Scientist: The target is the FDX-ACB domain of the phenylalanine–tRNA ligase beta subunit from Leptospira biflexa serovar Patoc: SHFPQGQLDLSLIMNESDPTESFANLVKTLRIPELESVFVQTIFQGESVGEGKKSVTYRFILMSYDKTFTQDRFKELSDRLVETAKSNGYSLR

The starting antibody Fv is: VH: QVQLVQSGAEVKKPGASVKVSCKAFGYTFTDSDIHWVRQAPGQGLEWVGWIYAIDGDTNYAQKFQGRVTMTRDTSISTAYMELSRLRSDDTAVYYCARRLIGTLYFDIWGQGTMVTVSS VL: DIQMTQSPSSVSASVGDRVTIACRASESVLRVLNWYQQRPGKAPQLLIYAANKLQSGVPSRFSGSGSGTDFTLTINSLQPEDFATYYCQQLFSPPFTFGGGTKLEIK

Folding the sequences together gives this model.
């Protein structure tokens, strides 16, 4: 592809014992066409996150296969990922 | 109106194959996966697999791996499921169901196709 | 594979009763849990998705709850058209498995 690669990071607060793969798997099941990959970028535990909690940052690599990949589409995808997280009991950081 | 219309009932002998069609109406077929679900008489629902309409990518339940082939023809908005080496316990109603990309549910189901396997 | 267990397998109830159907997943499916209604001789129809969201056109007497592994479908004030079989289904991870079904019969 000659189009710029898009990147989005989301940081989710979850219980320390929650598997990090659950959200990534859920996102893959959505089968978003522009989503090339999703993976855990960082995991942070500390006072700012809360006792028994962790912050997991997921990185989404987005690819467009046409020249009309717009800021509106990027916002739509971002909003969908945020809503998916919220709908499944995650808090955003 | 959005609907999925399936091919008619089939009677087959053990060892034969069956191919069921599922034609989509009223929406852009390539915006969806088509899932196949079967139901033996008096029994529950069993997921067979899916096909992604735009590129033909498939995923089959392990139980059917090696015996099922799912295909589609985007020019006529139709998905197909072929099941080979039929046995009597393949007797069931076979449903197709739509999942729109970006959702996590089956919102539209075909009417079902009865496949009877008997000697 | 994620196994889905429904209980009870059948229930006998009267018009106007409140009925609760349980669904348990063998491992967490987050809230990616759907309920389908199947009337005799008919295809299943989507009733509830994302554990607690009603599909368009579904009466408000239906409600869903739960997350993770334990889920419930509740029908308040049963109507004659509610006598059907109900299936839960996870769409979290393939294979996308269904519960065994709960047949709701008129008493």
């Amino acid at each position: 592809s000659h189009f710029p690669q898009g990147q989005l990071d989301l940081s989710l607060i979850m219980n320390e014992s929650d598997p990090t793969e659950s959200f990534a798997n859920l996102v893959k099941t959505l089968r978003i066409p522009e989503l090339e990959s999703v993976f855990v970028q960082t995991i942070f535990q500390g006072e700012s996150v809360g006792e028994g909690k962790k912050s997991v940052t997921y990185r989404f690599i987005l690819m467009s296969y046409d020249k009309t990949f717009t800021q509106d589409r990027f916002k739509e995808l971002s909003d969908r990922l945020v809503e998916t997280a919220k709908s499944n009991g995650y808090s955003l950081r | 109106q959005v609907q999925l219309v399936q091919s008619g009932a089939e009677v087959k002998k053990p060892g034969a194959s069956v191919k069921v069609s599922c034609k989509a109406f009223g929406y852009t077929f390539t915006d969806s996966d088509i899932h196949w679900v079967r139901q033996a008489p008096g029994q529950g629902l069993e997921w067979v697999g899916w096909i992604y309409a735009i590129d033909g990518d498939t995923n089959y339940a392990q139980k059917f791996q090696g015996r099922v082939t799912m295909t589609r023809d985007t020019s006529i908005s139709t998905a197909y499921m072929e099941l080979s080496r039929l046995r009597s316990d393949d007797t069931a109603v076979y449903y197709c169901a739509r999942r729109l990309i970006g959702t996590l549910y089956f919102d539209i189901w075909g009417q079902g196709t009865m496949v009877t396997v008997s000697s | 594979d994620i196994q889905m267990t429904q209980s009870p397998s059948s229930v006998s109830a009267s018009v106007g009763d409140r009925v609760t159907i349980a669904c348990r997943a063998s491992e967490s499916v987050l809230r990616v849990l759907n309920w389908y209604q199947q009337r005799p001789g008919k295809a299943p129809q989507l009733l509830i998705y994302a554990a607690n969201k009603l599909q368009s056109g579904v009466p408000s007497r239906f409600s869903g709850s739960g997350s993770g592994t334990d889920f419930t479908l509740t029908i308040n004030s049963l109507q004659p058209e509610d006598f059907a079989t109900y299936y839960c289904q996870q769409l979290f991870s393939p294979p996308f498995t269904f519960g065994g079904g709960t047949k709701l019969e008129i008493k």

Where do they meet?

Colleague: Numbering each chain sequentially, the light chain (LC) covers a helical patch including target S22, L26, T29, S87 and N88. The heavy chain (HC) surrounds target R31 in an adjoining loop. Every structure, gain, loss and neutral effect here is a computational estimate, not a measurement.

Scientist: Is LC V32A likely to reinforce the interaction?

Colleague: Yes, likely reinforced, and this mutant becomes the running best. The CDR-L1 valine rests against target L26, whereas alanine only grazes target L26 and N88. LC K53 gains a salt bridge to target E83, so a smaller side chain may let the light chain settle more comfortably.

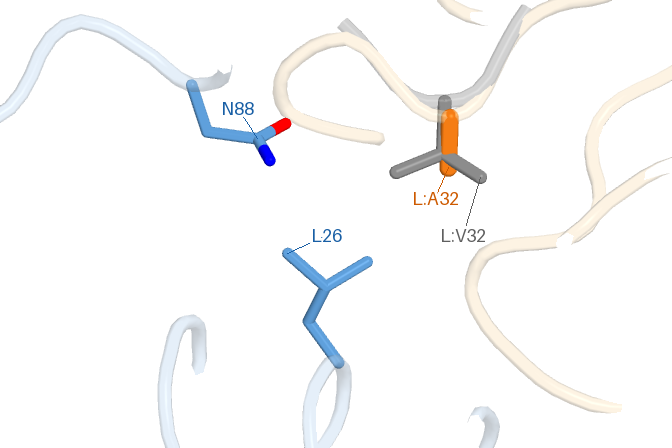
LC V32A beside target L26 and N88, with the old side chain gray, the new one orange and target residues blue. Throughout, dashed lines are the polar contacts of just the one model drawn; some don't hold up in repeat predictions, and the text doesn't count them.

Scientist: Describe what HC T103F does to predicted affinity.

Colleague: Predicted affinity rises, and the change is kept. The CDR-H3 threonine only brushes target L30, while phenylalanine lies against target R80. An aromatic face suits arginine's long chain and flat charged group, which plausibly explains the gain.

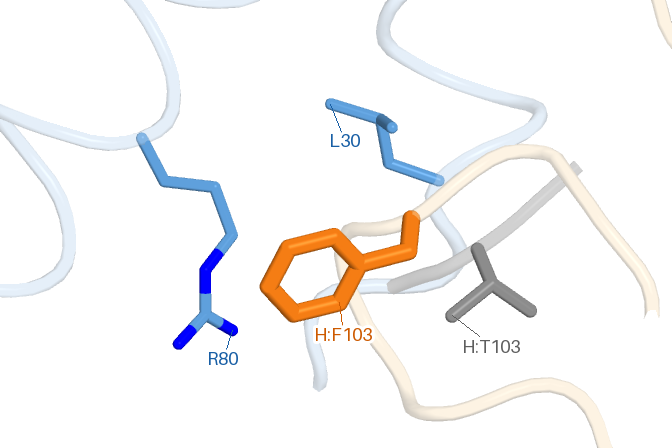
HC T103F with target L30 and R80.

Scientist: Characterise the effect of LC F92V on binding.

Colleague: Strongly unfavourable: predicted binding suffers badly, so phenylalanine stays. Valine keeps this CDR-L3 position's backbone hydrogen bond to target T29 but loses the packing against target S22 and L26, probably because it is too short. The salt bridge from LC K53 to target E83 also disappears.

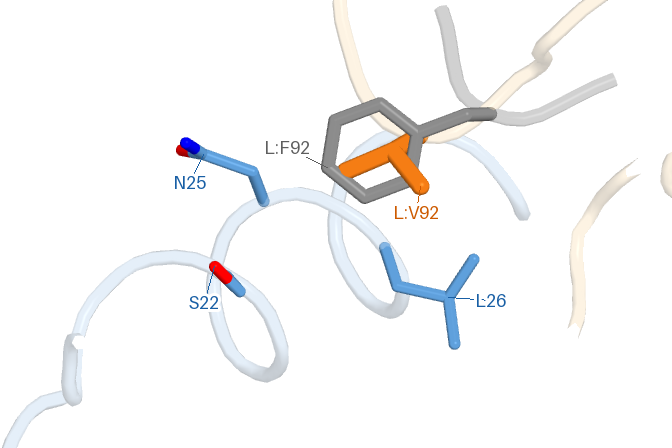
LC F92V with target S22, N25 and L26.

Scientist: Is binding impaired by HC W50D?

Colleague: Not at all; it's predicted to be enhanced, and the change joins the running best. In CDR-H2, tryptophan leans on target R31, whereas aspartate forms a salt bridge with it. HC Y52 and the HC D57 backbone also pick up contacts with that arginine. Complementing its charge seems more useful here than covering it.

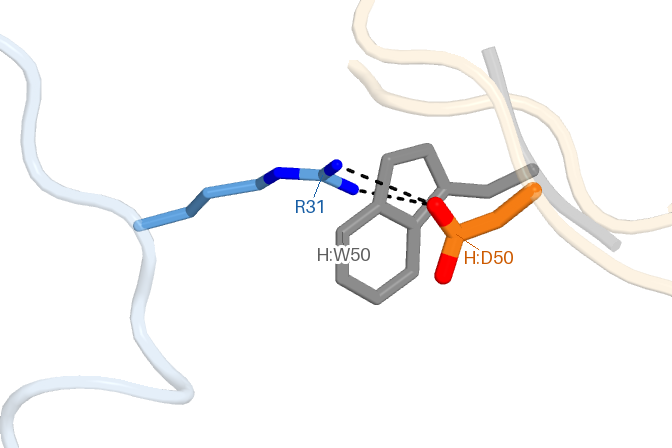
HC W50D with target R31.

Scientist: Is HC D57K likely to strengthen the interaction?

Colleague: No, it's likely left as is, and aspartate stays. This CDR-H2 position loses its salt bridge and backbone hydrogen bond to target R31, and lysine finds no lasting partner. Perhaps the charge reversal is tolerated because HC D50 still pairs with the arginine and HC D33 comes into contact.

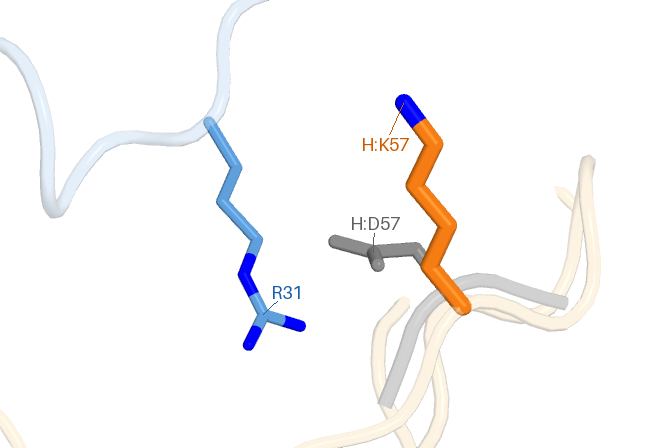
HC D57K with target R31.

Scientist: How does predicted affinity respond to LC F96Y?

Colleague: Predicted affinity falls, so the mutant is set aside. Either ring at this CDR-L3 position sits against target T29, while the HC D57 backbone loses its hydrogen bond to target R31. The added hydroxyl may be awkward to accommodate, but the contacts don't clearly explain the drop.

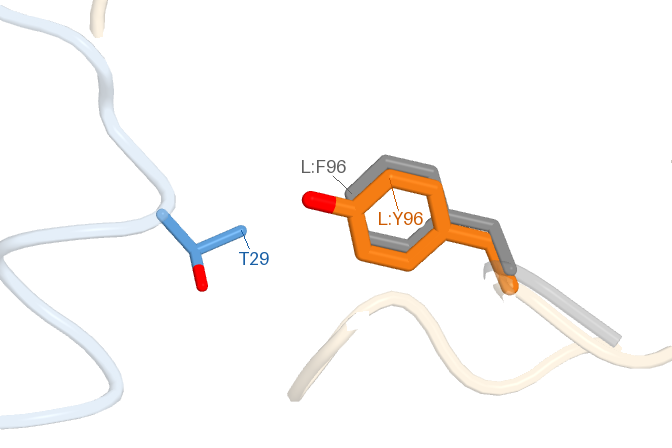
LC F96Y with target T29.

Scientist: How would you characterise LC A32Y?

Colleague: Very unfavourable: modelled binding suffers greatly, and alanine remains. In the running best, its backbone hydrogen-bonds to target N88. With tyrosine, the antibody can't be placed reliably on the target, so its contacts are unknown. Crowding is a reasonable guess, consistent with alanine also outperforming valine.

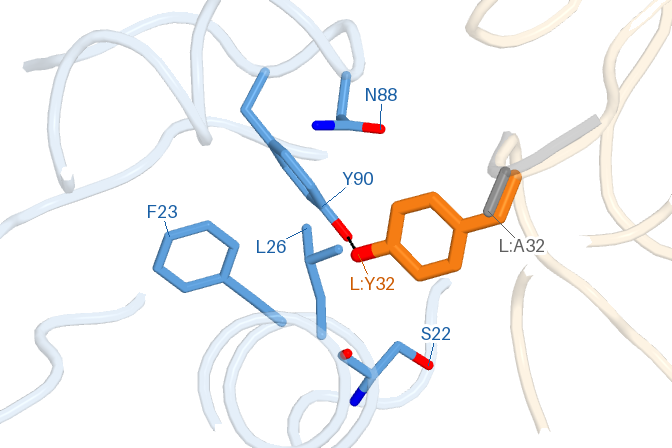
LC A32Y, with the old binder laid onto the new pose, near target S22, F23, L26, N88 and Y90.

Scientist: Does LC F92L impair binding?

Colleague: Yes, severely in the predictions, so the running best stands. Like phenylalanine, leucine contacts target S22 and L26 and keeps the backbone bond to target T29. Elsewhere, HC F103 loses target R80. The local contacts don't explain so large a loss, but alongside the valine mutant, it suggests that the ring's size or flat shape matters beyond simple hydrophobicity.

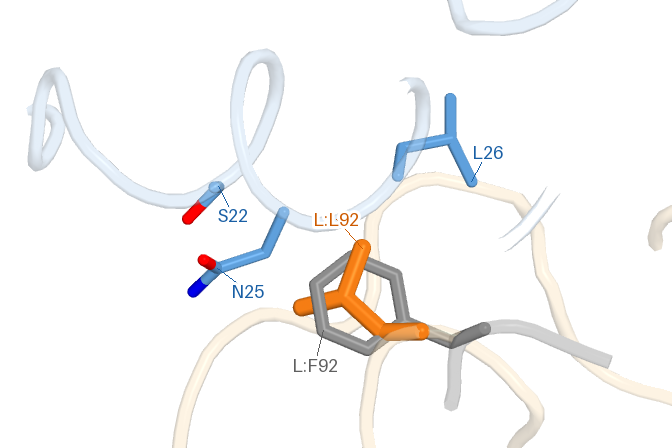
LC F92L with target S22, N25 and L26.

Scientist: Is the interaction likely to be reinforced by LC L30A?

Colleague: No, likely undermined, and leucine is retained. This CDR-L1 side chain nestles among target S22, L26, N88 and Y90, while alanine only skims target L26 and N88. Shortening it probably leaves a gap where leucine bridges the helices.

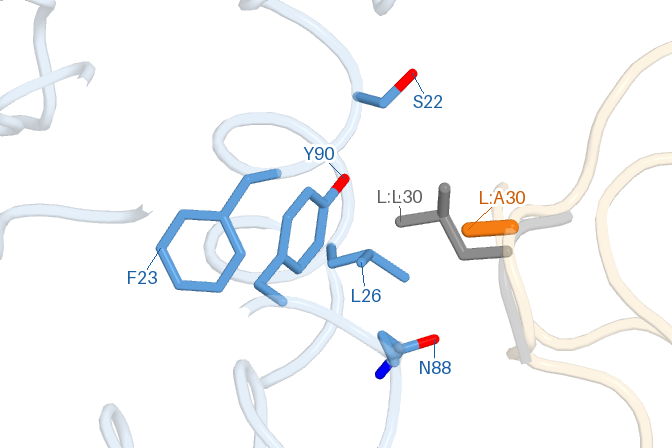
LC L30A with target S22, F23, L26, N88 and Y90.

Scientist: Describe the predicted affinity after HC F103V.

Colleague: Predicted affinity drops, so phenylalanine stays. Valine gives up the ring's contact with target R80 and scarcely reaches target L30. The HC I101 backbone gains a hydrogen bond to target R80, apparently without making up the difference. A small hydrophobic side chain seems insufficient here.

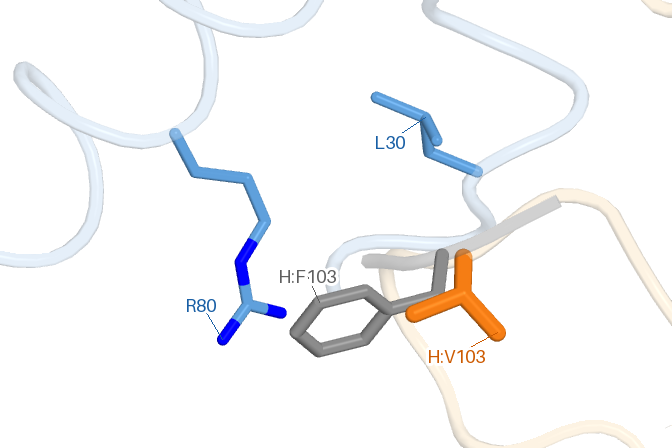
HC F103V with target L30 and R80.

Scientist: What is the effect of LC F96H on binding?

Colleague: Neutral: predicted binding is essentially unaltered, and the change isn't adopted. Histidine touches target T29 more lightly than phenylalanine does. New contacts elsewhere may compensate, including HC I54 against target P33 and a hydrogen bond from HC R99 to the target L30 backbone. Since this polar ring is tolerated, tyrosine's problem may be its length.

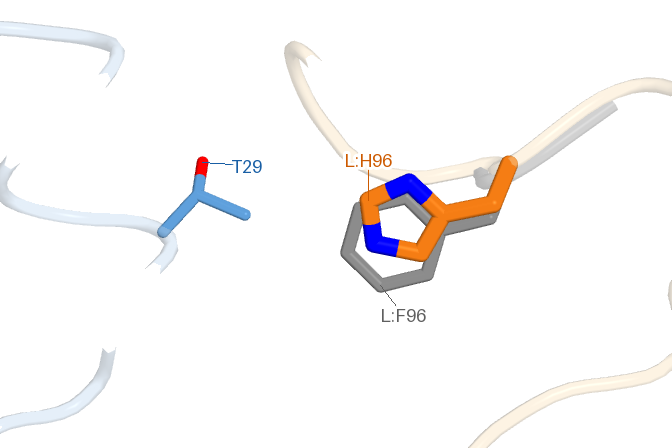
LC F96H with target T29.

Scientist: Is binding impaired by LC R31S?

Colleague: No, it's predicted to be preserved, though the running best keeps arginine. That CDR-L1 residue lies along target S87 and N88. Serine retains the packing and backbone hydrogen bond with target N88, and hydrogen-bonds to the target S87 backbone. Neither length nor positive charge appears essential.

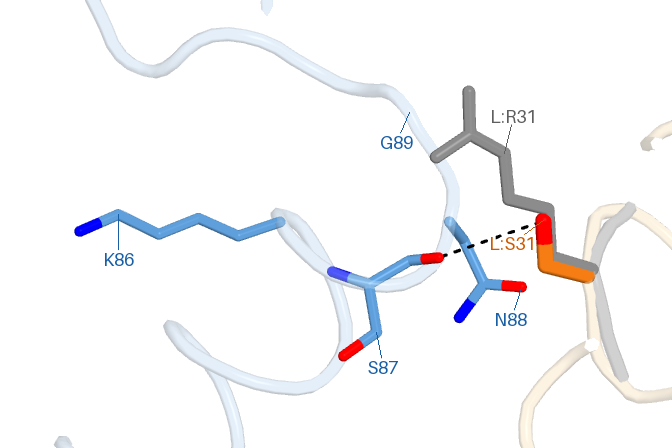
LC R31S with target K86, S87, N88 and G89.

Scientist: Is HC F103T likely to reinforce the interaction?

Colleague: No, likely weakened, so the mutant is dropped. Restoring the starting threonine trades packing against target R80 for a glancing touch on target L30. Threonine and valine differ in polarity but share a short, branched shape, suggesting that both lack the ring's reach.

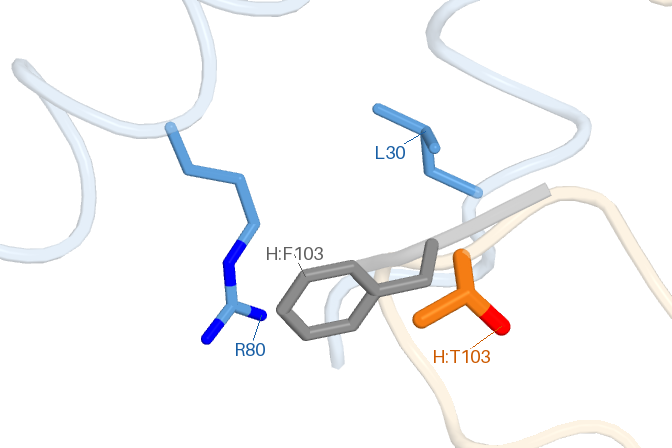
HC F103T with target L30 and R80.

Scientist: What happens to predicted affinity with LC K53H?

Colleague: Predicted affinity holds steady, and lysine stays. In CDR-L2, lysine forms a salt bridge with target E83 and rests against target S87; histidine keeps only faint contact with the latter. The bridge may contribute little, as is common near solvent, or new contacts such as LC F92 with target N25 may offset its loss.

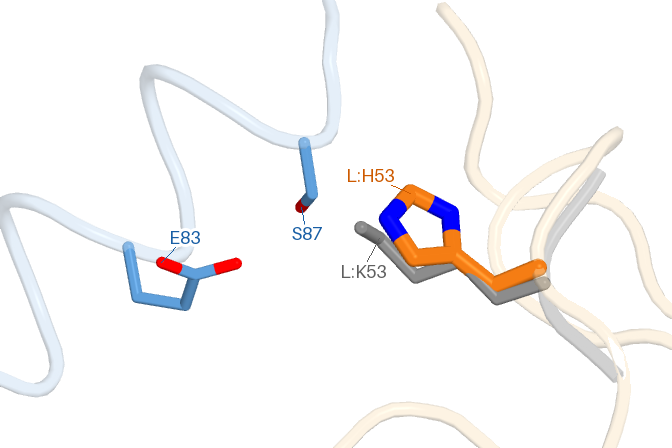
LC K53H with target E83 and S87.

Scientist: Which design is best overall?

Colleague: The one carrying LC V32A and HC W50D/T103F. It is predicted to bind far better than the start, with a confidently modelled interface. Its sequence is: VH: QVQLVQSGAEVKKPGASVKVSCKAFGYTFTDSDIHWVRQAPGQGLEWVGDIYAIDGDTNYAQKFQGRVTMTRDTSISTAYMELSRLRSDDTAVYYCARRLIGFLYFDIWGQGTMVTVSS VL: DIQMTQSPSSVSASVGDRVTIACRASESVLRALNWYQQRPGKAPQLLIYAANKLQSGVPSRFSGSGSGTDFTLTINSLQPEDFATYYCQQLFSPPFTFGGGTKLEIK

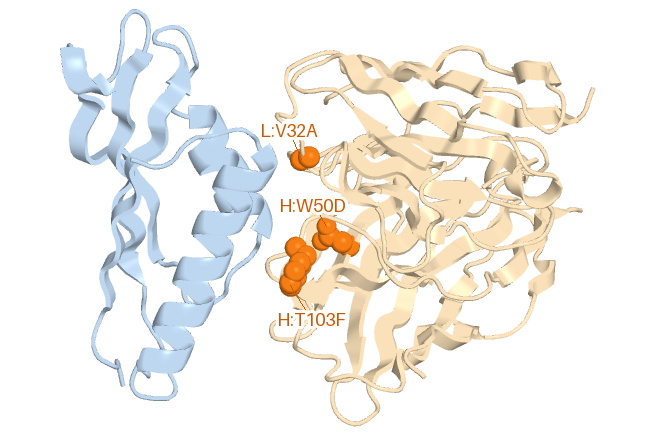
The whole final complex, with the target pale blue, the binder pale orange, and the side chains from LC V32A and HC W50D/T103F as orange spheres.

Scientist: So what does this target want from a binder?

Colleague: The predictions favour an acidic setting for target R31, which forms salt bridges with HC D33, D50 and D57 in the final model. Aspartate is preferred to tryptophan at HC 50, while the charge at HC 57 seems dispensable. At HC 103, they favour an aromatic ring that reaches target R80.

Around target S22 and L26, they favour phenylalanine at LC 92 and a substantial hydrophobic side chain such as leucine at LC 30, with a small residue at LC 32. Beside target T29, LC 96 accepts phenylalanine or histidine. LC 31 tolerates serine, and LC 53 tolerates histidine.

They argue against bulk at LC 32, tyrosine at LC 96, valine or leucine at LC 92, and short side chains at LC 30 or HC 103.